# Mutating a minibinder against a Nocardia MarR family regulator

The target is a putative transcriptional regulator of the MarR family from Nocardia.

Target sequence: MTKASSVTEAPAHPQGSTGTTSKAAQPGQADARGTLVEEWRELLTLHAEISCALEKELQREHHIGLSEFETLDRLVDASCDSYRMSDLANDIHLSQSALSRAVARLEKDGLVDRTLCTDDRRAIFVCLTDEGRAVHDAAAPTHREILQRTLH

Starting binder sequence: GEEEEKEFARELMVRVPFLNKKAAIKYKMTGNELDYKIYDSLFTISWYSEFILEGRKEVNKSYIDEELDRLERLLRKRAAQQ

Modelled complex:
């Protein structure tokens, strides 16, 4: 399996398709393999372009980043009182460090609260505040409009 | 003291985030409960370390020590299943 990282914190991902010790593939097979790598690179490019547009407009209009919006969006979508931090990171495909930065920023702005559960394992949870829900609801149309423009 | 706990947390943050990323990938690939628990444990250690570095009093070094013990048991359990 080509090692695509599951970390979505930032798309900085070099890829190569070289068989330095392999014999030359037949023209049709080489073209098919090159086409798959090309499709992969095109997907990465599209994702980066859309992510950049989302980040730019969310910051301009709502003063939150894409990771912050995705965090709020997942919390609203799950309709739960609290969300274990590791599950949240996994569900929105953020690294621990990326989620930590997003949650810290949201908490500073009063949009979420981090709580330590004192029951089993002393897990850390994140809870959406009323203001966080309001900010999400205001930002969701902006997010949707950009996706509609870029994904058609 | 507090500064010793912060130095301990800094040392963990050199390695643990990388291990957590690998554990996250393993869990996504397998979906099994043991891989989830290992991922969650590494994530928790990272989060405790960040709380200590931020000066938040909800967490101290003993929280990390306990979670490291749990992680060791989980890793031994996974190794035994091979």

All structures here are computer models, and the effects on binding are predicted from them rather than measured.

## Trial 1: Y63I

Y63I, in the binder's third helix, underperforms the starting design in silico. The tyrosine rests against target L116 and R122, whereas isoleucine finds no lasting contact. A short, branched side chain probably cannot span the gap that the ring fills. The starting sequence remains the working design.

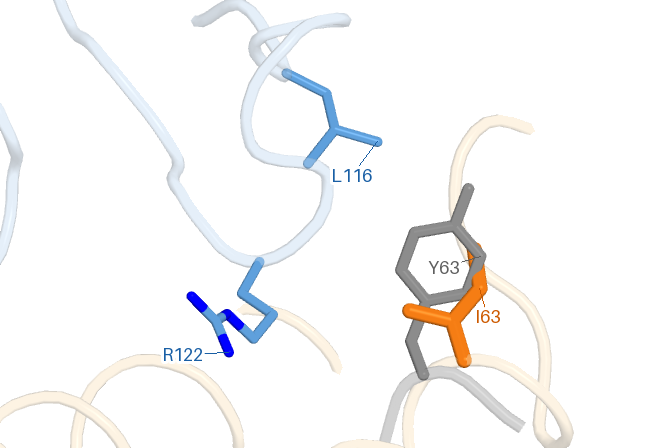
Y63I beside target L116 and R122, with the old side chain in gray, the new one in orange and target residues in blue. Dashes in these pictures mark polar contacts in a single prediction; some don't hold up in repeat predictions, and the text doesn't count them.

## Trial 2: Y39I+Y63A

Y39I+Y63A brings a large predicted loss and is dropped. Binder Y39, in the second helix, hydrogen-bonds to the backbone of target S86 and lies against S86 and N90. An isoleucine side chain cannot make that bond, and alanine at binder position 63 removes the ring that meets target L116 and R122. The variant cannot be placed reliably on the target, so its contacts are unknown, as is each mutation's share of the loss.

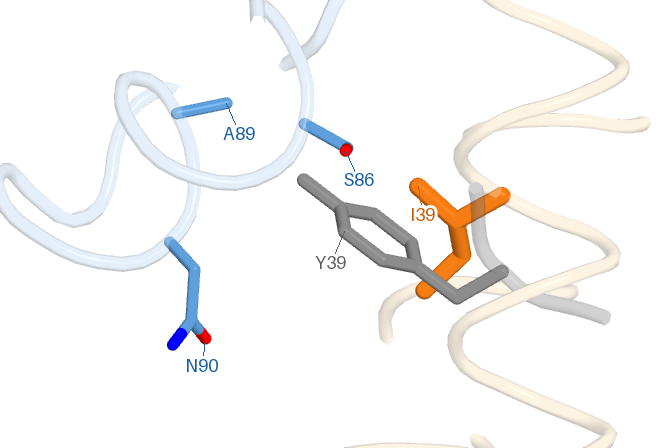
Y39I with target S86, A89 and N90.

## Trial 3: F43Q+W47R

With F43Q+W47R, the design is expected to be a much weaker binder, and neither mutation is kept. In the binder's second helix, F43 sits against target M85, S86, A89 and Q96, while its neighbour W47 covers target M85, S100, V103, R114 and I124. No dependable binding arrangement emerges for the variant. Polar side chains probably suit this partly hydrophobic surface poorly, and the new arginine may also be repelled by target R114.

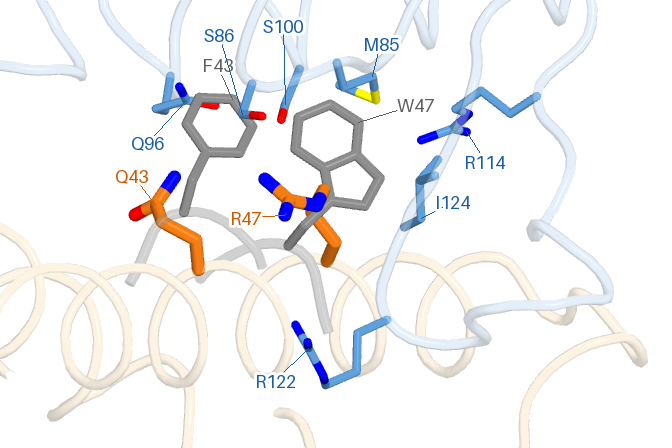
F43Q+W47R among target M85, S86, Q96, S100, R114, R122 and I124.

## Trial 4: R70M

R70M leaves predicted binding about the same. Binder R70, in the third helix, leans against target R121, putting like charges close together. Methionine removes the charge but also loses the contact, so the effects may cancel. The working design keeps its arginine.

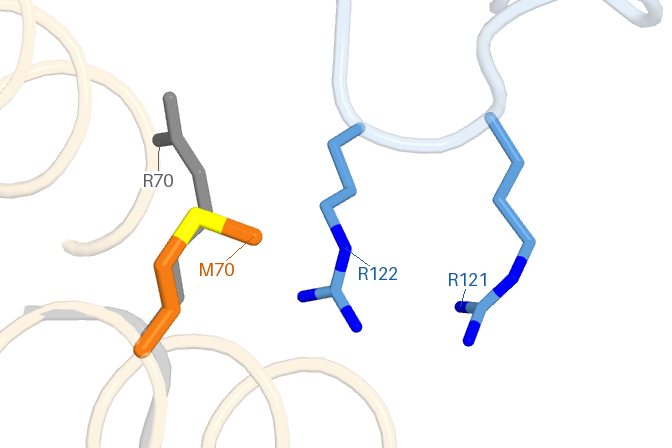
R70M near target R121 and R122.

## Trial 5: M13L+Y48M

M13L+Y48M outperforms the working design by a wide margin in silico, and both mutations are carried forward. Binder M13, in the first helix, only grazes target Q96, and leucine makes no persistent contact. Binder Y48, in the second helix, hydrogen-bonds to the backbone of target R121 and R122 and touches I124; methionine gives this up and merely brushes R122.

The neighbours rearrange. Binder T44 now meets target R122, and binder W47 and E58 reach target L116, while the tryptophan leaves target M85 and R114. A flexible side chain at position 48 may let the helix settle more comfortably, but the contacts do not clearly explain so large a gain, and neither mutation can be credited alone.

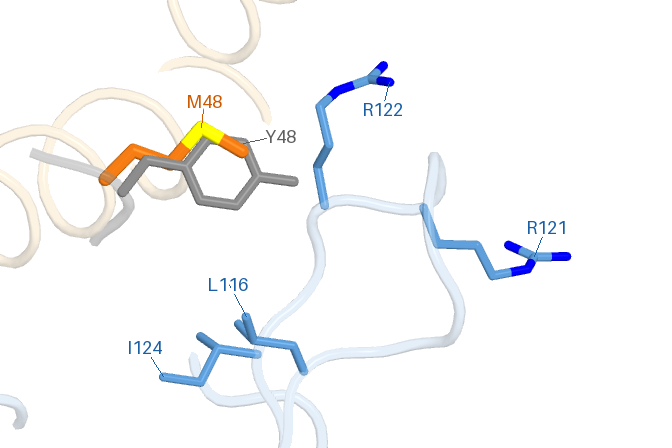
Y48M with target L116, R121, R122 and I124.

## Trial 6: F43V+E58K

A large predicted loss follows F43V+E58K, so the pair is set aside. Valine at binder position 43 still touches target M85, S86 and Q96 but no longer reaches A89, suggesting that it underfills the ring's site. In the loop after the second helix, binder E58 rests on target L116, which lysine only skims. Binder Y39 also loses contact with target N90. Poorer filling and added positive charge near an arginine-rich surface could both contribute.

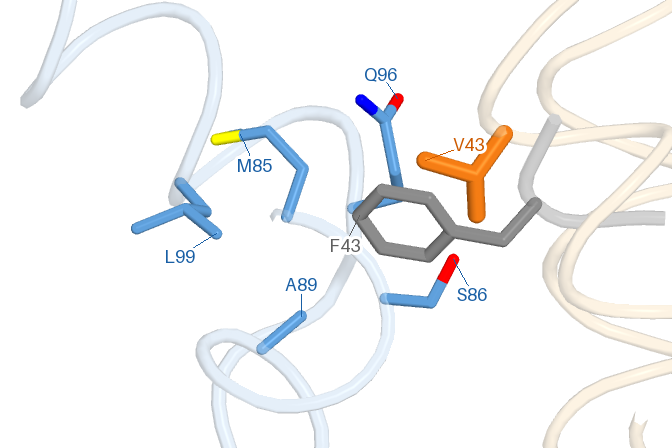
F43V among target M85, S86, A89, Q96 and L99.

## Trial 7: Y36I+R56P

Y36I+R56P underperforms badly in silico and is discarded. Binder Y36, early in the second helix, lies against target D87 and hydrogen-bonds to it, and isoleucine has no hydroxyl to do the same. Binder R56 sits in the loop near the like charge of target R114. Proline would remove that repulsion but could distort the loop. Without a trustworthy model of this complex, these remain inferences from the old contacts.

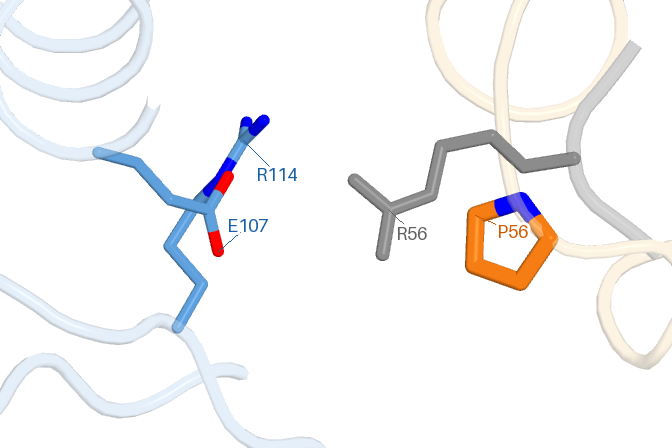
R56P, with the variant overlaid on the earlier design's pose, near target E107 and R114.

## Trial 8: Y39L+E50L

The Y39L+E50L variant is expected to be a far weaker binder, leaving the working design unchanged. Both mutations strip polar groups from the second helix: binder Y39 hydrogen-bonds to the backbone of target S86, and binder E50 to target Q96 and S100. The variant's placement is too uncertain to read new contacts, but leucine side chains cannot supply these bonds, which plausibly accounts for the loss.

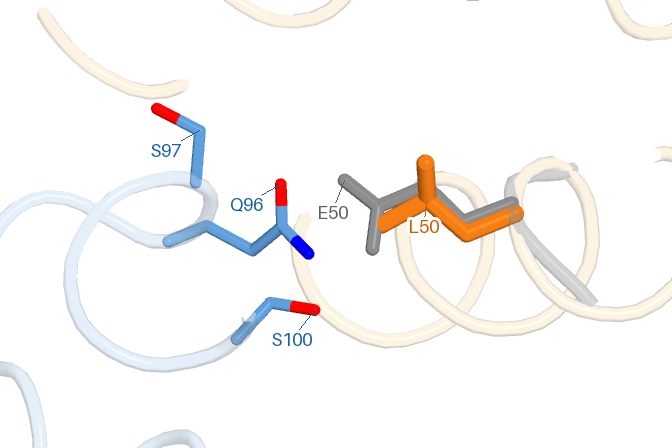
E50L, with the variant superposed on the earlier design's pose, beside target Q96, S97 and S100.

## Trial 9: R70Y

R70Y gives a predicted loss and is not adopted here. In the current working design, binder R70 has no stable partner on the target. Tyrosine gains a contact with target R122, while far away binder K28 loses its hydrogen bonds to target H93 and the backbone of N90. The ring may shift how the binder sits, at a cost that the added contact does not repay.

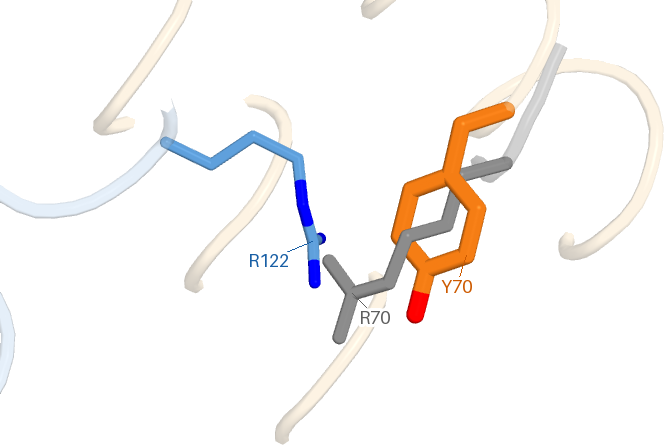
R70Y next to target R122.

## Trial 10: N20Y+D40F

In silico, N20Y+D40F greatly underperforms the working design, which stays as it is. Binder N20, in the first helix, makes only glancing contact with target Q96. Binder D40, in the second, forms a salt bridge with target R84 and a hydrogen bond with S86. The variant has no convincing docked position. Replacing a small, well-paired carboxylate with a bulky nonpolar ring is a likely cause, though crowding by the new tyrosine cannot be excluded.

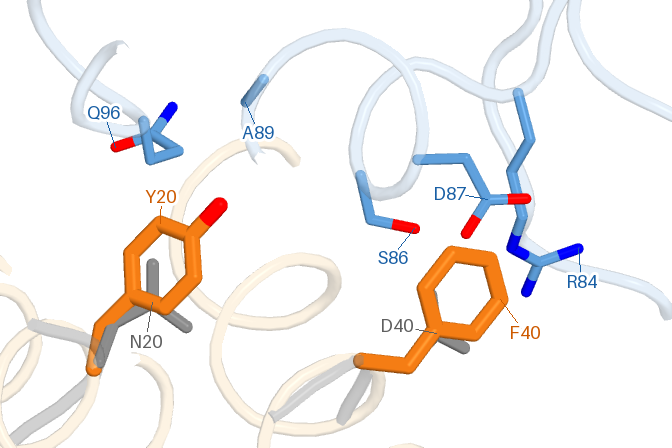
N20Y+D40F, laid onto the earlier design's pose, with target R84, S86, D87, A89 and Q96.

## Trial 11: W47M+R70Y

W47M+R70Y yields a predicted gain and becomes the working design. Binder W47 had been lying against target L116, A123 and I124; methionine keeps I124 and reaches M85 instead of the others. Binder Y70 now rests on target R121, where the arginine had no lasting contact. Elsewhere, binder R56 gains a hydrogen bond to the backbone of target R114 and binder Y63 meets target L116, although binder T44 and S46 lose contacts.

Since R70Y alone is a loss on the same background, W47M makes the difference, at least with Y70 present. Its flexible hydrophobic chain may fit between target M85 and I124 more easily than a rigid indole. Whether the tyrosine helps in this setting is untested.

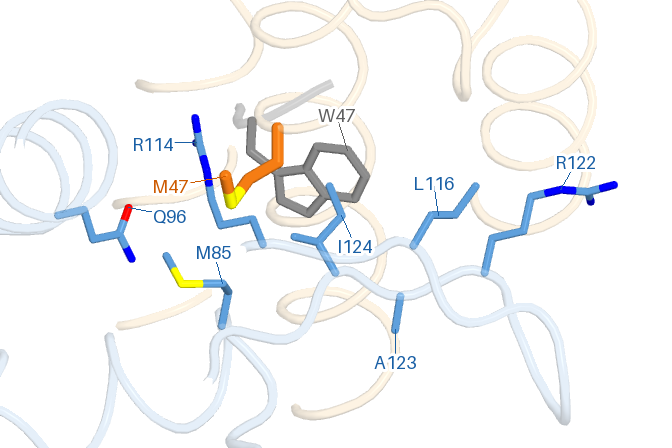
W47M among target M85, Q96, R114, L116, R122, A123 and I124.

## Trial 12: Y36A+D40P

Y36A+D40P produces a large predicted loss and goes no further. Alanine at binder position 36 loses the hydrogen bond to target D87. Proline at binder position 40 gives up the salt bridge to target R84 and the hydrogen bond to S86, which it only grazes. Proline also lacks the amide hydrogen that a helix needs, so damage to the fold may compound the missing polar contacts.

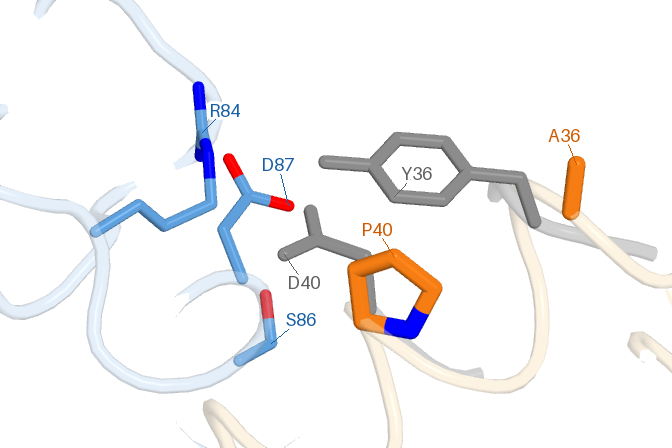
Y36A+D40P facing target R84, S86 and D87.

## Trial 13: Y36L

Y36L alone is expected to make a much weaker binder, so the tyrosine stays. Leucine loses the hydrogen bond to target D87 and finds no other steady partner. Because leucine is comfortable in helices, the missing ring and hydroxyl are a likelier cause than a disturbed fold. This fits the losses with isoleucine and alanine here, although each of those came with a second mutation.

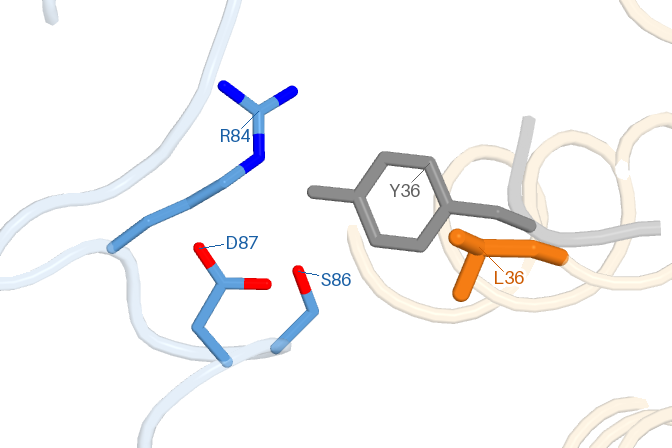
Y36L with target R84, S86 and D87.

## Trial 14: K21H

K21H performs about level with the working design in silico and is not retained. Binder K21, in the first helix, just brushes target Q96, and histidine makes no consistent contact. The position seems too peripheral for this exchange to matter.

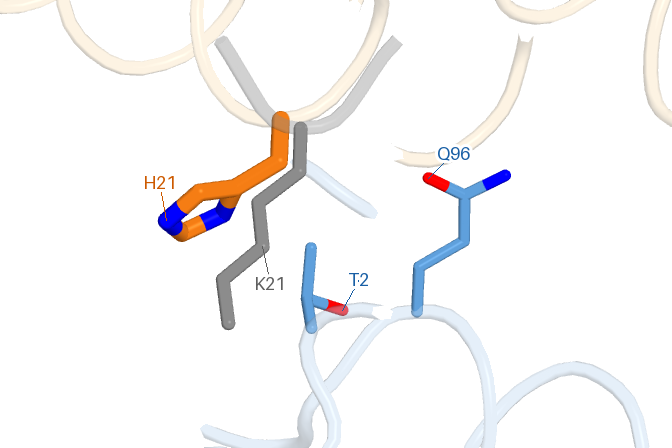
K21H with target T2 and Q96.

## Trial 15: K28G

With K28G, the design is expected to be a stronger binder, and the mutation is kept. By now binder K28, in the first helix, only skims target N90, and glycine has no stable contact. Binder D40 settles against target R84, while binder S46 touches target Q96 and binder E50 hydrogen-bonds to it. Binder N20 and Y27 lose contacts with target Q96 and N90, respectively.

Removing the lysine may let the second helix seat better. However, most of these shifts also accompany the losses in trials 12 and 13, so they do not by themselves explain the gain.

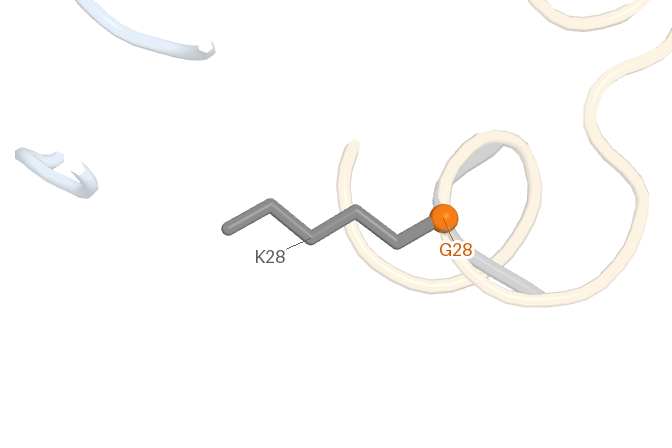
K28G, with the old binder laid onto the new pose and no target residue close enough to draw.

## Trial 16: F18A+F43V

F18A+F43V underperforms heavily in silico and is rejected. At binder position 18, in the first helix, neither phenylalanine nor alanine holds a target contact, so any effect there probably acts through the binder's fold. Valine at binder position 43 again misses target A89, and binder S46 and E50 lose their interactions with target Q96. Every variant lacking F43 fares poorly, which suggests that the ring matters, though it is never mutated alone.

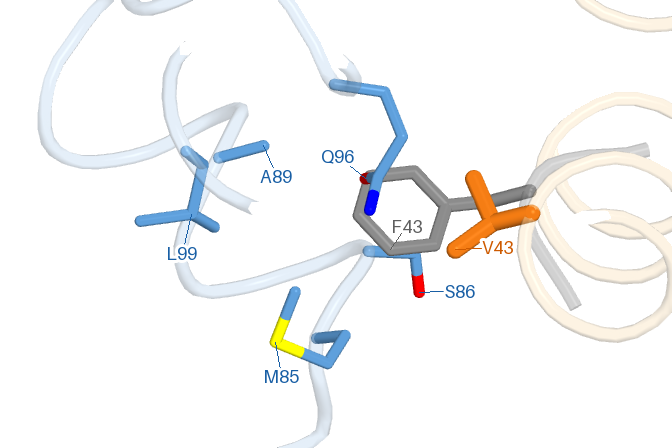
F43V beside target M85, S86, A89, Q96 and L99.

## The final design

The best design overall comes from trial 15 and carries M13L+K28G+W47M+Y48M+R70Y. It far outperforms the starting design in silico, and its interface is modelled with confidence.

Final binder sequence: GEEEEKEFARELLVRVPFLNKKAAIKYGMTGNELDYKIYDSLFTISMMSEFILEGRKEVNKSYIDEELDYLERLLRKRAAQQ

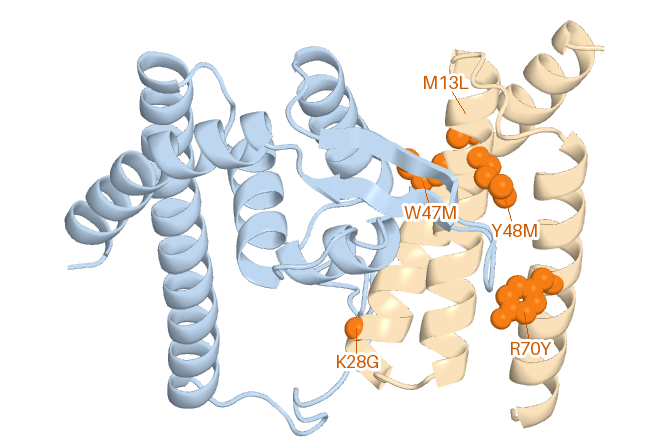
The whole final complex, with the target in pale blue, the binder in pale orange and side chains that differ from the start as orange spheres.

## What this target wants from a binder

The predictions favor an interface built on the binder's second helix, with a hydrophobic centre. Binder F43 provides a ring against target M85, S86, A89 and Q96, binder M47 a flexible chain reaching target M85 and I124, and binder F51 a ring over target R114 and I124. Methionine is also favored over tyrosine at binder position 48, at least together with M13L.

Around this centre, the models favor matched polar groups: binder Y36 for target D87, binder Y39 for the backbone of target S86, binder D40 for target R84 and S86, and binder E50 for target Q96 and S100. The evidence is most direct for Y36, since the others change only in pairs.

Further along, binder Y63 supplies an aromatic ring for target L116 and R122, while the value of binder Y70 against target R121 is less certain. Binder E54, E66 and E67 form salt bridges with target R114, R122 and R121, respectively, though like F51 they are never mutated. In the loop, binder R56 pairs with target E107.

The predictions argue against shrinking the aromatic side chains at binder positions 36, 39, 43 and 63, making the centre polar, or replacing the paired acids with hydrophobic residues. Both proline-containing variants also fare poorly. Extra contacts alone are an unreliable guide, since all the predicted gains here involve exchanging a large side chain for a smaller one while the main anchors stay in place.